Client: The target is a DUF2147 domain-containing protein from Azospirillum: MLRSVVIAVGCLALVRLPGTASAADLQGVWLTADKDAVLRITRCANRFCGRIIWLENATDRSGSPRLDQKNPDPAKQAQRICGLVVITGLTPVGPDRWDGSVYNPQDGQTYSGSITVLSDESLRVRAYIGLPIFGRSETWTRVNGSSANEIEYKCRSHG

The starting nanobody, numbered sequentially along its chain, is: DVQLVESGGGLVQAGGSLGLSCAASGTISKEYVMGWYRQAPGKQREMVATSNNYGATNYADSAKGRFTISRDNAKNTVYLQMNSLKPEDTAVYYCNYLAMRSMFSGTDYWGQGTQVTVSS

The predicted pose of the binder on its target:
């Protein structure tokens, strides 16, 4: 009758298993490593997406909003960069990892993306083309419970 | 500061080929993107092809299959090989160098442009 022992592994409830990161650990508001952008990761359909919700430098030299002018689709070149969904298709692929696509409007290039939850306060974000060994990584930090305030991070639009 | 030296351009018959070159000099950033944009009379400037310093490339749909961007990192130079040229490829072609500071911050430098004219 040791089935009731459920192996009461209250210890197991400590999420020691690989894959302890959940969708709640992924979702939220994230400051990039160089502190020049803030993104919100939320559910979109059956996957997760990341939207730019703030840029330190959201305007061009004329004071107009920076546009997605390097987008390979001409119909999208007039859209504003701030507010753009740039991370798409995030699906779980490991215990603490989601894979998807990362669009970089600065070069108009879409990269393979990998997000690893390092803690409840940090993500490792990696973007690459082809083999991961030629990718770039940076650590994003959660925006809450610190000096940062989510209300302060908004895309400034005169529309 | 970055300086761009463009070469190539000119007049070519439809179906012909043309190569463009752009060399960057000066303070070369650790991370950068170079590429080609074009602007035809009465139209907006549009991306043609880009390549970052790690070899990732991006092409406009109008360029795929006909144009090839390549680069020489030792010379900080990009090349655009344009094949099967059509009259609608007629435009001023601009080299762009983007000095990347981060994923979301950088400085663009633009060449003076070179005319490409494709006669029918």
């Amino acid at each position: 009758m040791l089935r009731s022992v459920v192996i009461a592994v209250g210890c197991l409830a400590l999420v020691r298993l690989p894959g302890t990161a959940s969708a709640a650990d992924l979702q939220g508001v994230w400051l990039t490593a160089d502190k020049d952008a803030v993104l919100r990761i939320t559910r979109c359909a059956n996957r997760f997406c990341g939207r730019i919700i703030w840029l330190e430098n959201a305007t061009d030299r004329s004071g107009s909003p920076r546009l997605d002018q390097k987008n390979p689709d001409p119909a999208k070149q007039a859209q504003r960069i701030c507010g753009l969904v740039v991370i798409t298709g995030l699906t779980p692929v490991g215990p603490d990892r989601w894979d998807g696509s990362v669009y970089n409007p600065q070069d108009g290039q879409t990269y393979s993306g990998s997000i690893t939850v390092l803690s409840d306060e940090s993500l490792r974000v990696r973007a690459y083309i082809g083999l991961p060994i030629f990718g770039r990584s940076e650590t994003w930090t959660r925006v809450n419970g610190s000096s940062a305030n989510e209300i302060e991070y908004k895309c400034r639009s005169h529309g | 500061d970055v300086q761009l030296v463009e070469s190539g351009g000119g007049l070519v018959q439809a179906g012909g080929s043309l190569g463009l070159s752009c060399a960057a000099s000066g303070t070369i950033s650790k991370e950068y993107v170079m590429g080609w944009y074009r602007q035809a009379p009465g139209k907006q400037r549009e991306m043609v092809a880009t390549s970052n310093n790690y070899g990732a490339t991006n092409y406009a749909d109008s360029a795929k299959g006909r144009f090839t961007i390549s680069r020489d990192n030792a010379k900080n130079t990009v090349y655009l090989q344009m094949n099967s040229l059509k009259p609608e490829d007629t435009a001023v072609y601009y080299c762009n160098y983007l000095a990347m500071r981060s994923m979301f911050s950088g400085t663009d430098y633009w060449g003076q442009g070179t005319q490409v004219t494709v006669s029918s």

Consultant: Every structure and outcome here is predicted, and none is measured.

Client: What about N to L at position 58, Y to R at position 59 and D to S at position 108?

Consultant: Binder N58 touches target P72 and Q109 and hydrogen-bonds to the G108 backbone. Binder Y59 grazes target P72, and binder D108 forms a salt bridge with target K70. The variant comes out behind in the prediction. L58 meets target K70, but R59 and S108 find no steady partner. Losing polar links probably hurts, and the starting design remains the template for further replacements.

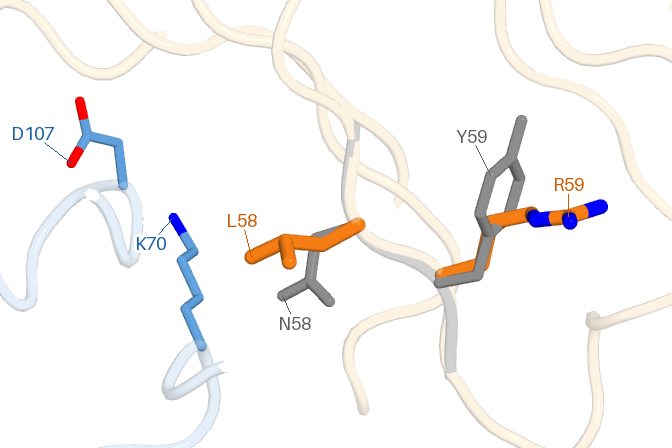
N to L at position 58 and Y to R at position 59 near target K70 and D107, with the old binder overlaid on the new pose, old side chains gray, new ones orange and target residues blue. Here and below, any dashes link polar atoms that lie close in one sampled model; a bond that most other predictions lack is treated as absent in the text.

Client: And E to F at position 31, Y to M at position 54 and S to K at position 102?

Consultant: Binder E31 pairs with target R136, while Y54 skims target F134 and R136. Binder S102 touches target D34 and hydrogen-bonds to D36 and Q106. This variant comes out ahead and becomes the template. F31 lies against target G135 and R136, M54 meets target Y111, and K102 adds a salt bridge to target E56. Lysine plausibly suits that acidic patch, though its share isn't isolated.

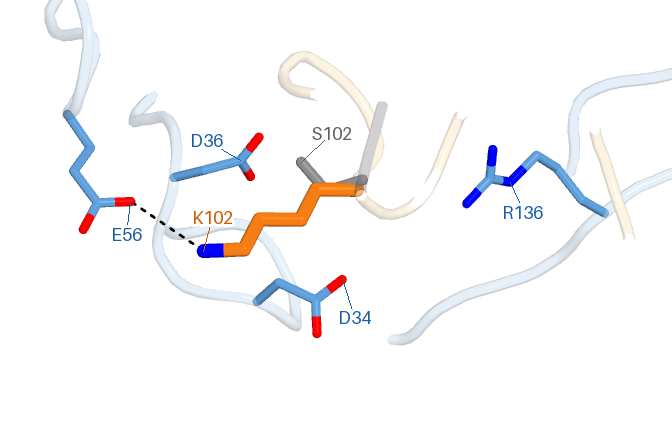
S to K at position 102, with target D34, D36 and E56.

Client: How about F to L at position 31, R to L at position 101 and G to A at position 106?

Consultant: Binder F31 rests on target G135 and R136, R101 brushes target D34 and R136, and the G106 backbone hydrogen-bonds to target Q106. The prediction puts this far behind, with no reliable placement. The binder's CDR3 loop may need glycine's flexibility, but any of the replacements could be responsible.

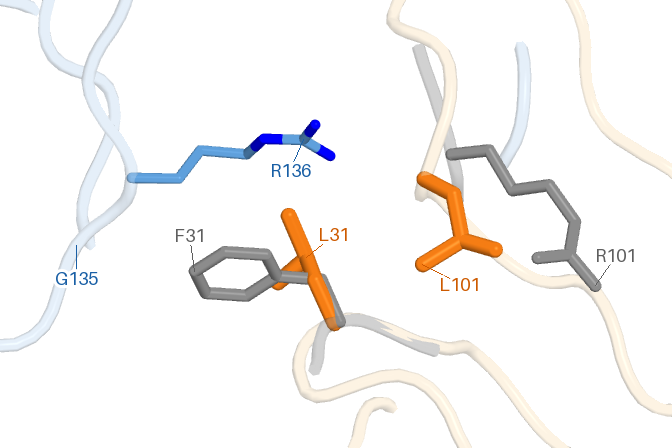
F to L at position 31 and R to L at position 101, overlaid on the template's pose near target G135 and R136.

Client: What does M to S at position 103 do?

Consultant: Binder M103 touches target E138, and its backbone bonds to target N104 and Q106. The variant comes out about level, so the template keeps methionine. Serine retains those backbone bonds and adds hydrogen bonds to target D34, D36 and E138. The backbone may matter more here than the side chain.

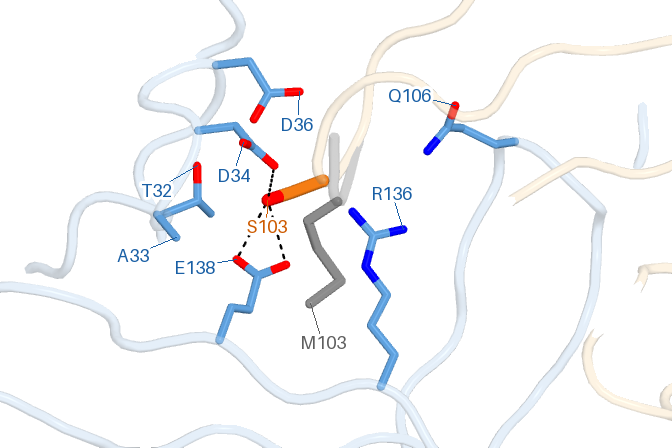
M to S at position 103, with target D34, D36, Q106 and E138.

Client: And F to Y at position 104 with D to E at position 108?

Consultant: Binder F104 sits in a largely hydrophobic pocket of target T32, A37, L39, I52, V86 and P105, while binder D108 pairs with target K70. This comes out ahead in the prediction, and both replacements join the template. Y104 nestles against target A37, I52, L55 and P105, its backbone bonding to target D36 and now R66. E108 keeps the salt bridge. Either the ring's seating or glutamate's longer reach could explain the gain.

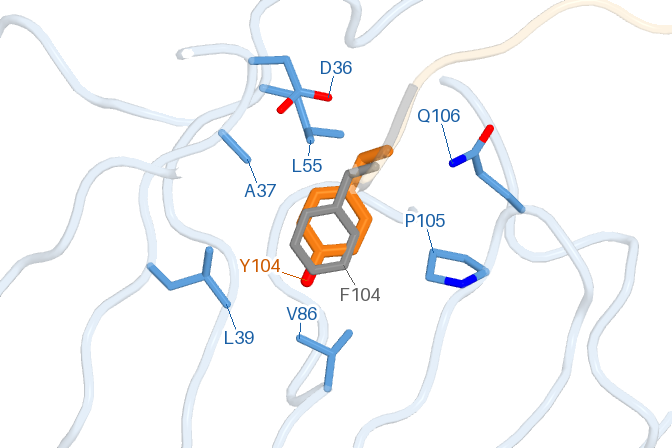
F to Y at position 104, with target D36, A37, L55 and P105.

Client: What about N to R at position 58?

Consultant: In this template, binder N58 only grazes target G108 and Q109. Arginine comes out ahead and is carried forward. It hydrogen-bonds to the target backbone at K70 and D107, probably because its long side chain reaches carbonyls that asparagine cannot.

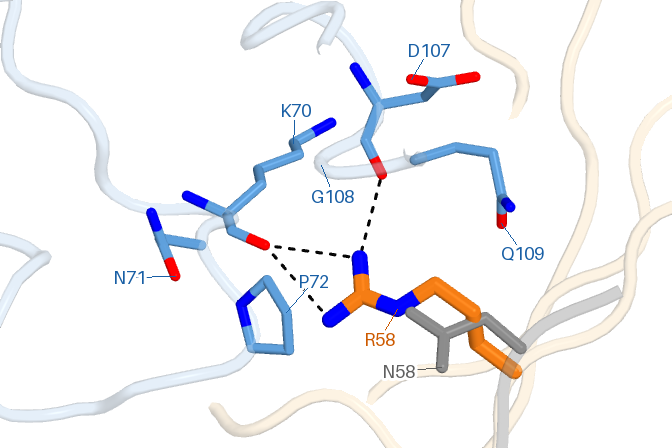
N to R at position 58, with target K70, D107 and Q109.

Client: And L to V at position 98?

Consultant: Binder L98 lies against target Q106 and D107. Valine comes out far behind in the prediction. No dependable pose emerges, so contacts can't explain it, but a shorter side chain that branches near the backbone may fit poorly.

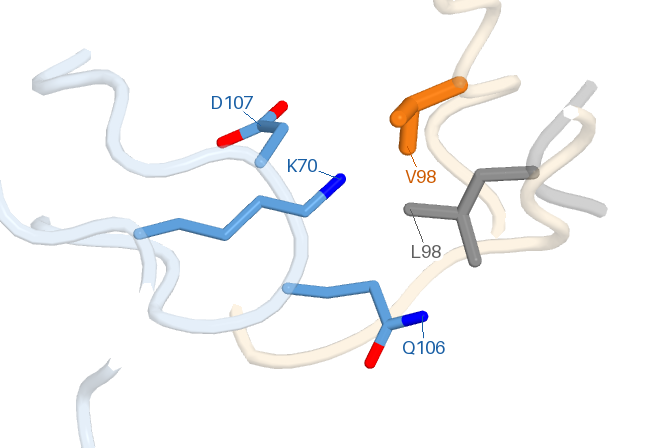
L to V at position 98, with target K70, Q106 and D107.

Client: Suppose we take F to W at position 31, Y to N at position 104 and G to E at position 106?

Consultant: Binder F31 touches target R136, Y104 fills the target pocket, and G106 bonds to target Q106. This variant falls far behind, without a convincing docked position. Removing the pocket's ring or crowding the loop could each be the cause.

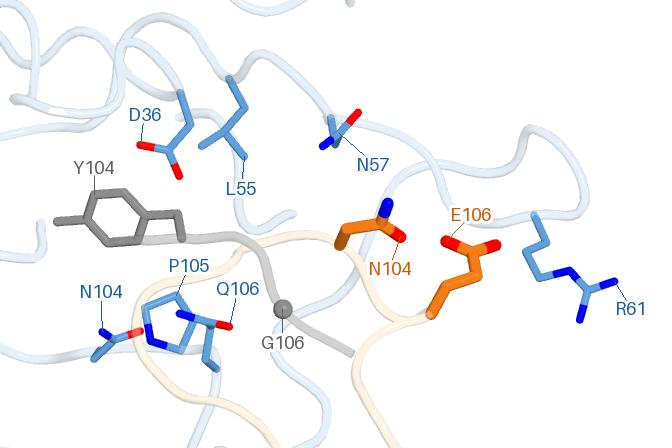
Y to N at position 104 and G to E at position 106, overlaid on the template's pose near target D36, L55 and Q106.

Client: How about V to A at position 33, G to S at position 55 and R to F at position 58?

Consultant: Binder V33 touches target D107, G55 skims target I129, and R58 bonds to the target backbone. The combination comes out behind. A33 loses steady contact, S55 meets target F134, and F58 lies on target Q109, Y111 and I129. The new packing apparently fails to replace arginine's bonds and valine's contact.

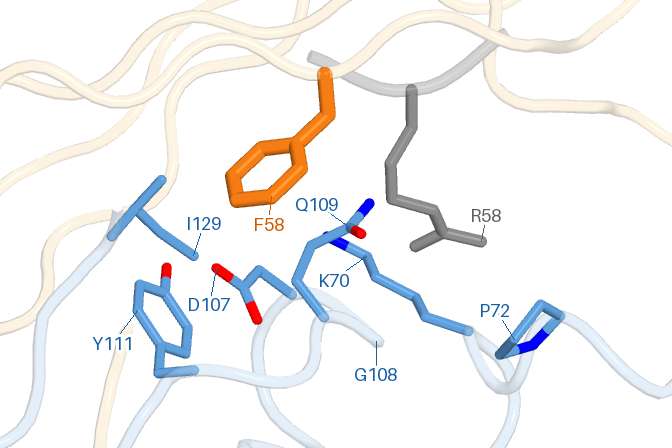
R to F at position 58, with target K70, Q109, Y111 and I129.

Client: And F to A at position 31, R to G at position 58 and L to Y at position 98?

Consultant: Binder F31 meets target R136, R58 bonds to target K70 and D107, and L98 touches target Q106 and D107. In the prediction, this comes out far behind. Y98 keeps leucine's partners and hydrogen-bonds to target Q106, but A31 and G58 hold nothing steadily. Those losses, tyrosine's bulk, or both may be to blame.

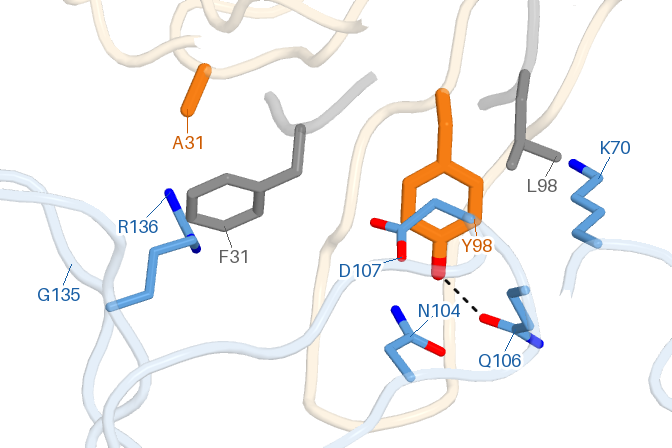
L to Y at position 98 and F to A at position 31, with target Q106, D107 and R136.

Client: What about L to F at position 98 alone?

Consultant: Binder L98 again starts against target Q106 and D107. Phenylalanine comes out far behind, with no trustworthy pose. Since smaller valine also fares badly, shape seems to matter beyond hydrophobicity.

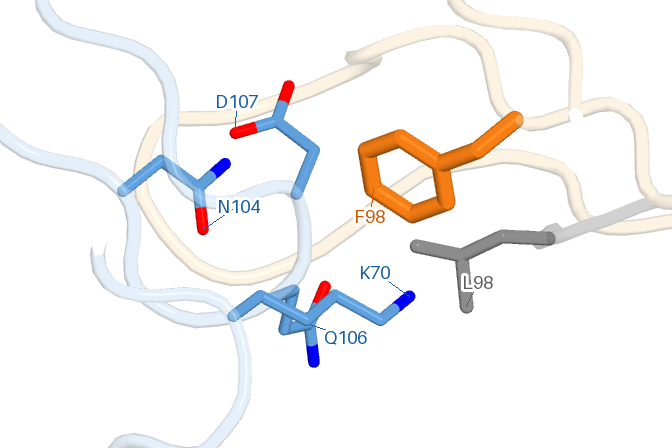
L to F at position 98, with target K70, Q106 and D107.

Client: And Y to K at position 104?

Consultant: Binder Y104 sits among target A37, I52, L55 and P105. The variant lands far behind in the prediction and cannot be placed reliably. Burying a charge among those nonpolar residues is probably costly.

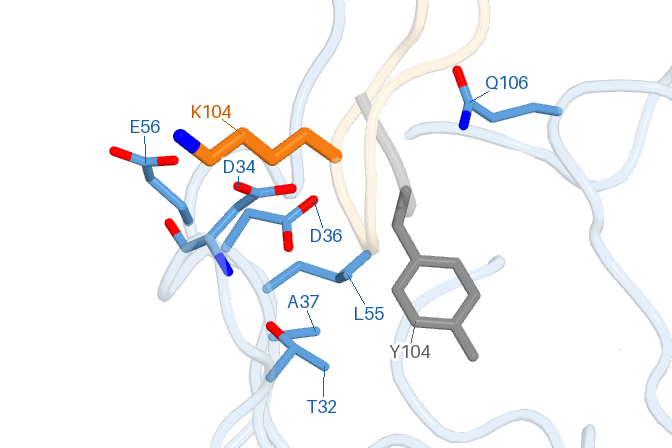
Y to K at position 104, overlaid on the template's pose near target D36, A37 and L55.

Client: What happens with F to Y at position 31 and M to R at position 100?

Consultant: Binder F31 rests on target R136, and binder M100 on target Q106 and D107. This pair comes out behind. Y31 keeps its contact, while R100 gains a salt bridge to target D107 and a hydrogen bond to target Y111. These contacts don't explain the setback.

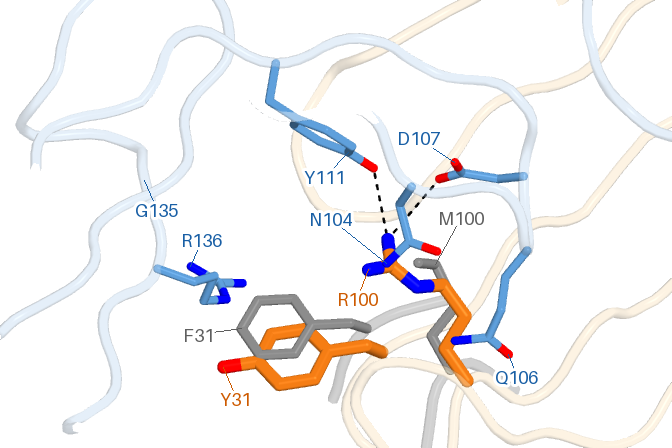
M to R at position 100 and F to Y at position 31, with target D107, Y111 and R136.

Client: And L to F at position 98 with Y to F at position 104?

Consultant: Binder L98 touches target Q106 and D107, while Y104 occupies the target pocket. The variant comes out far behind, its placement uncertain. F98 is the likelier cause, since it does similar harm alone and earlier templates accommodate F104.

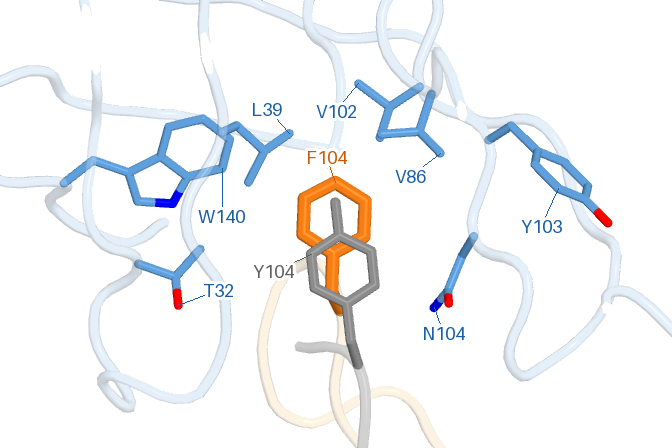
Y to F at position 104, with target T32, L39 and V86.

Client: How about L to D at position 98, Y to E at position 104 and G to Y at position 106?

Consultant: Binder L98 and G106 both engage target Q106, and binder Y104 holds the pocket. The prediction leaves this far behind, with no credible pose. Acids at packing positions and bulk in place of glycine are all plausible causes.

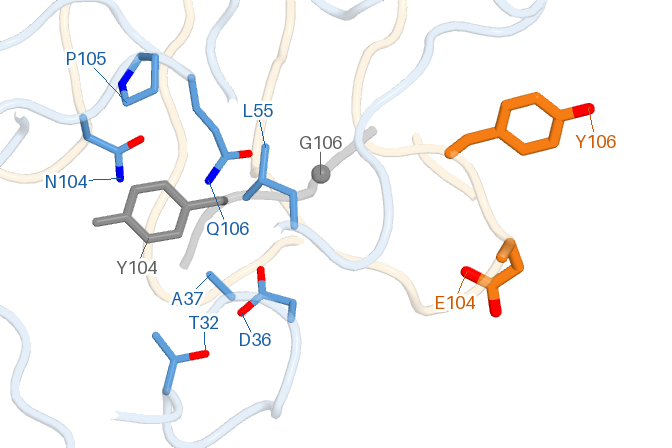
Y to E at position 104 and G to Y at position 106, overlaid on the template's pose near target A37, L55 and Q106.

Client: And Y to G at position 104?

Consultant: Binder Y104 presses against target A37, I52, L55 and P105. Glycine comes out far behind, and no reliable complex emerges. It presumably leaves the pocket empty and loosens the loop.

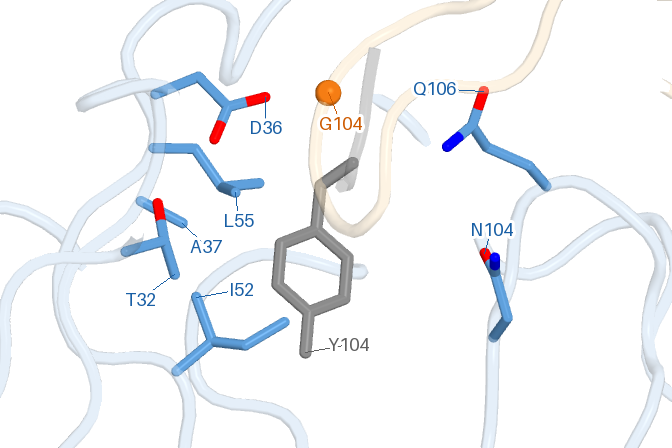
Y to G at position 104, with target A37, I52 and L55.

Client: Which design is best overall?

Consultant: The template carrying F31, M54, R58, K102, Y104 and E108 comes out far ahead of the start, with a confidently predicted interface: DVQLVESGGGLVQAGGSLGLSCAASGTISKFYVMGWYRQAPGKQREMVATSNNMGATRYADSAKGRFTISRDNAKNTVYLQMNSLKPEDTAVYYCNYLAMRKMYSGTEYWGQGTQVTVSS

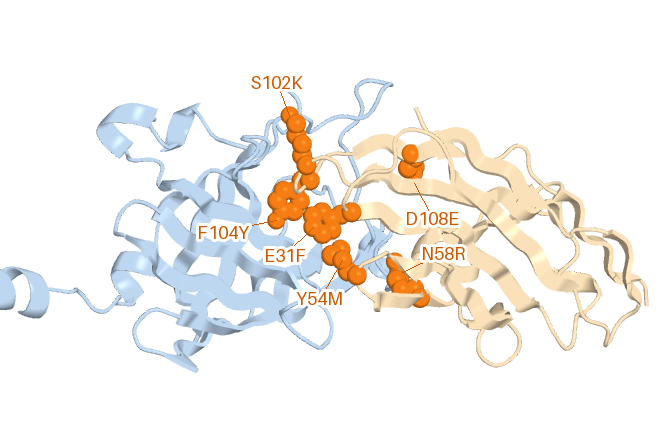
The final complex, with the target pale blue, the binder pale orange and side chains that differ from the start as orange spheres.

Client: What does this target want from a binder?

Consultant: The predictions favor an aromatic ring at binder position 104 for the hydrophobic pocket, leucine at 98 against target Q106 and D107, and arginine at 58 to reach the target backbone. Single replacements support each of these.

With less certainty, because they change only in groups, the predictions favor binder K102 by the acidic patch, an acid at 108 facing target K70, glycine at 106, and nonpolar packing from binder F31, V33, M54 and M100. Position 103 accepts methionine or serine. They disfavor lysine or glycine at 104 and valine or phenylalanine at 98, and extra polar contacts alone don't ensure stronger predicted binding.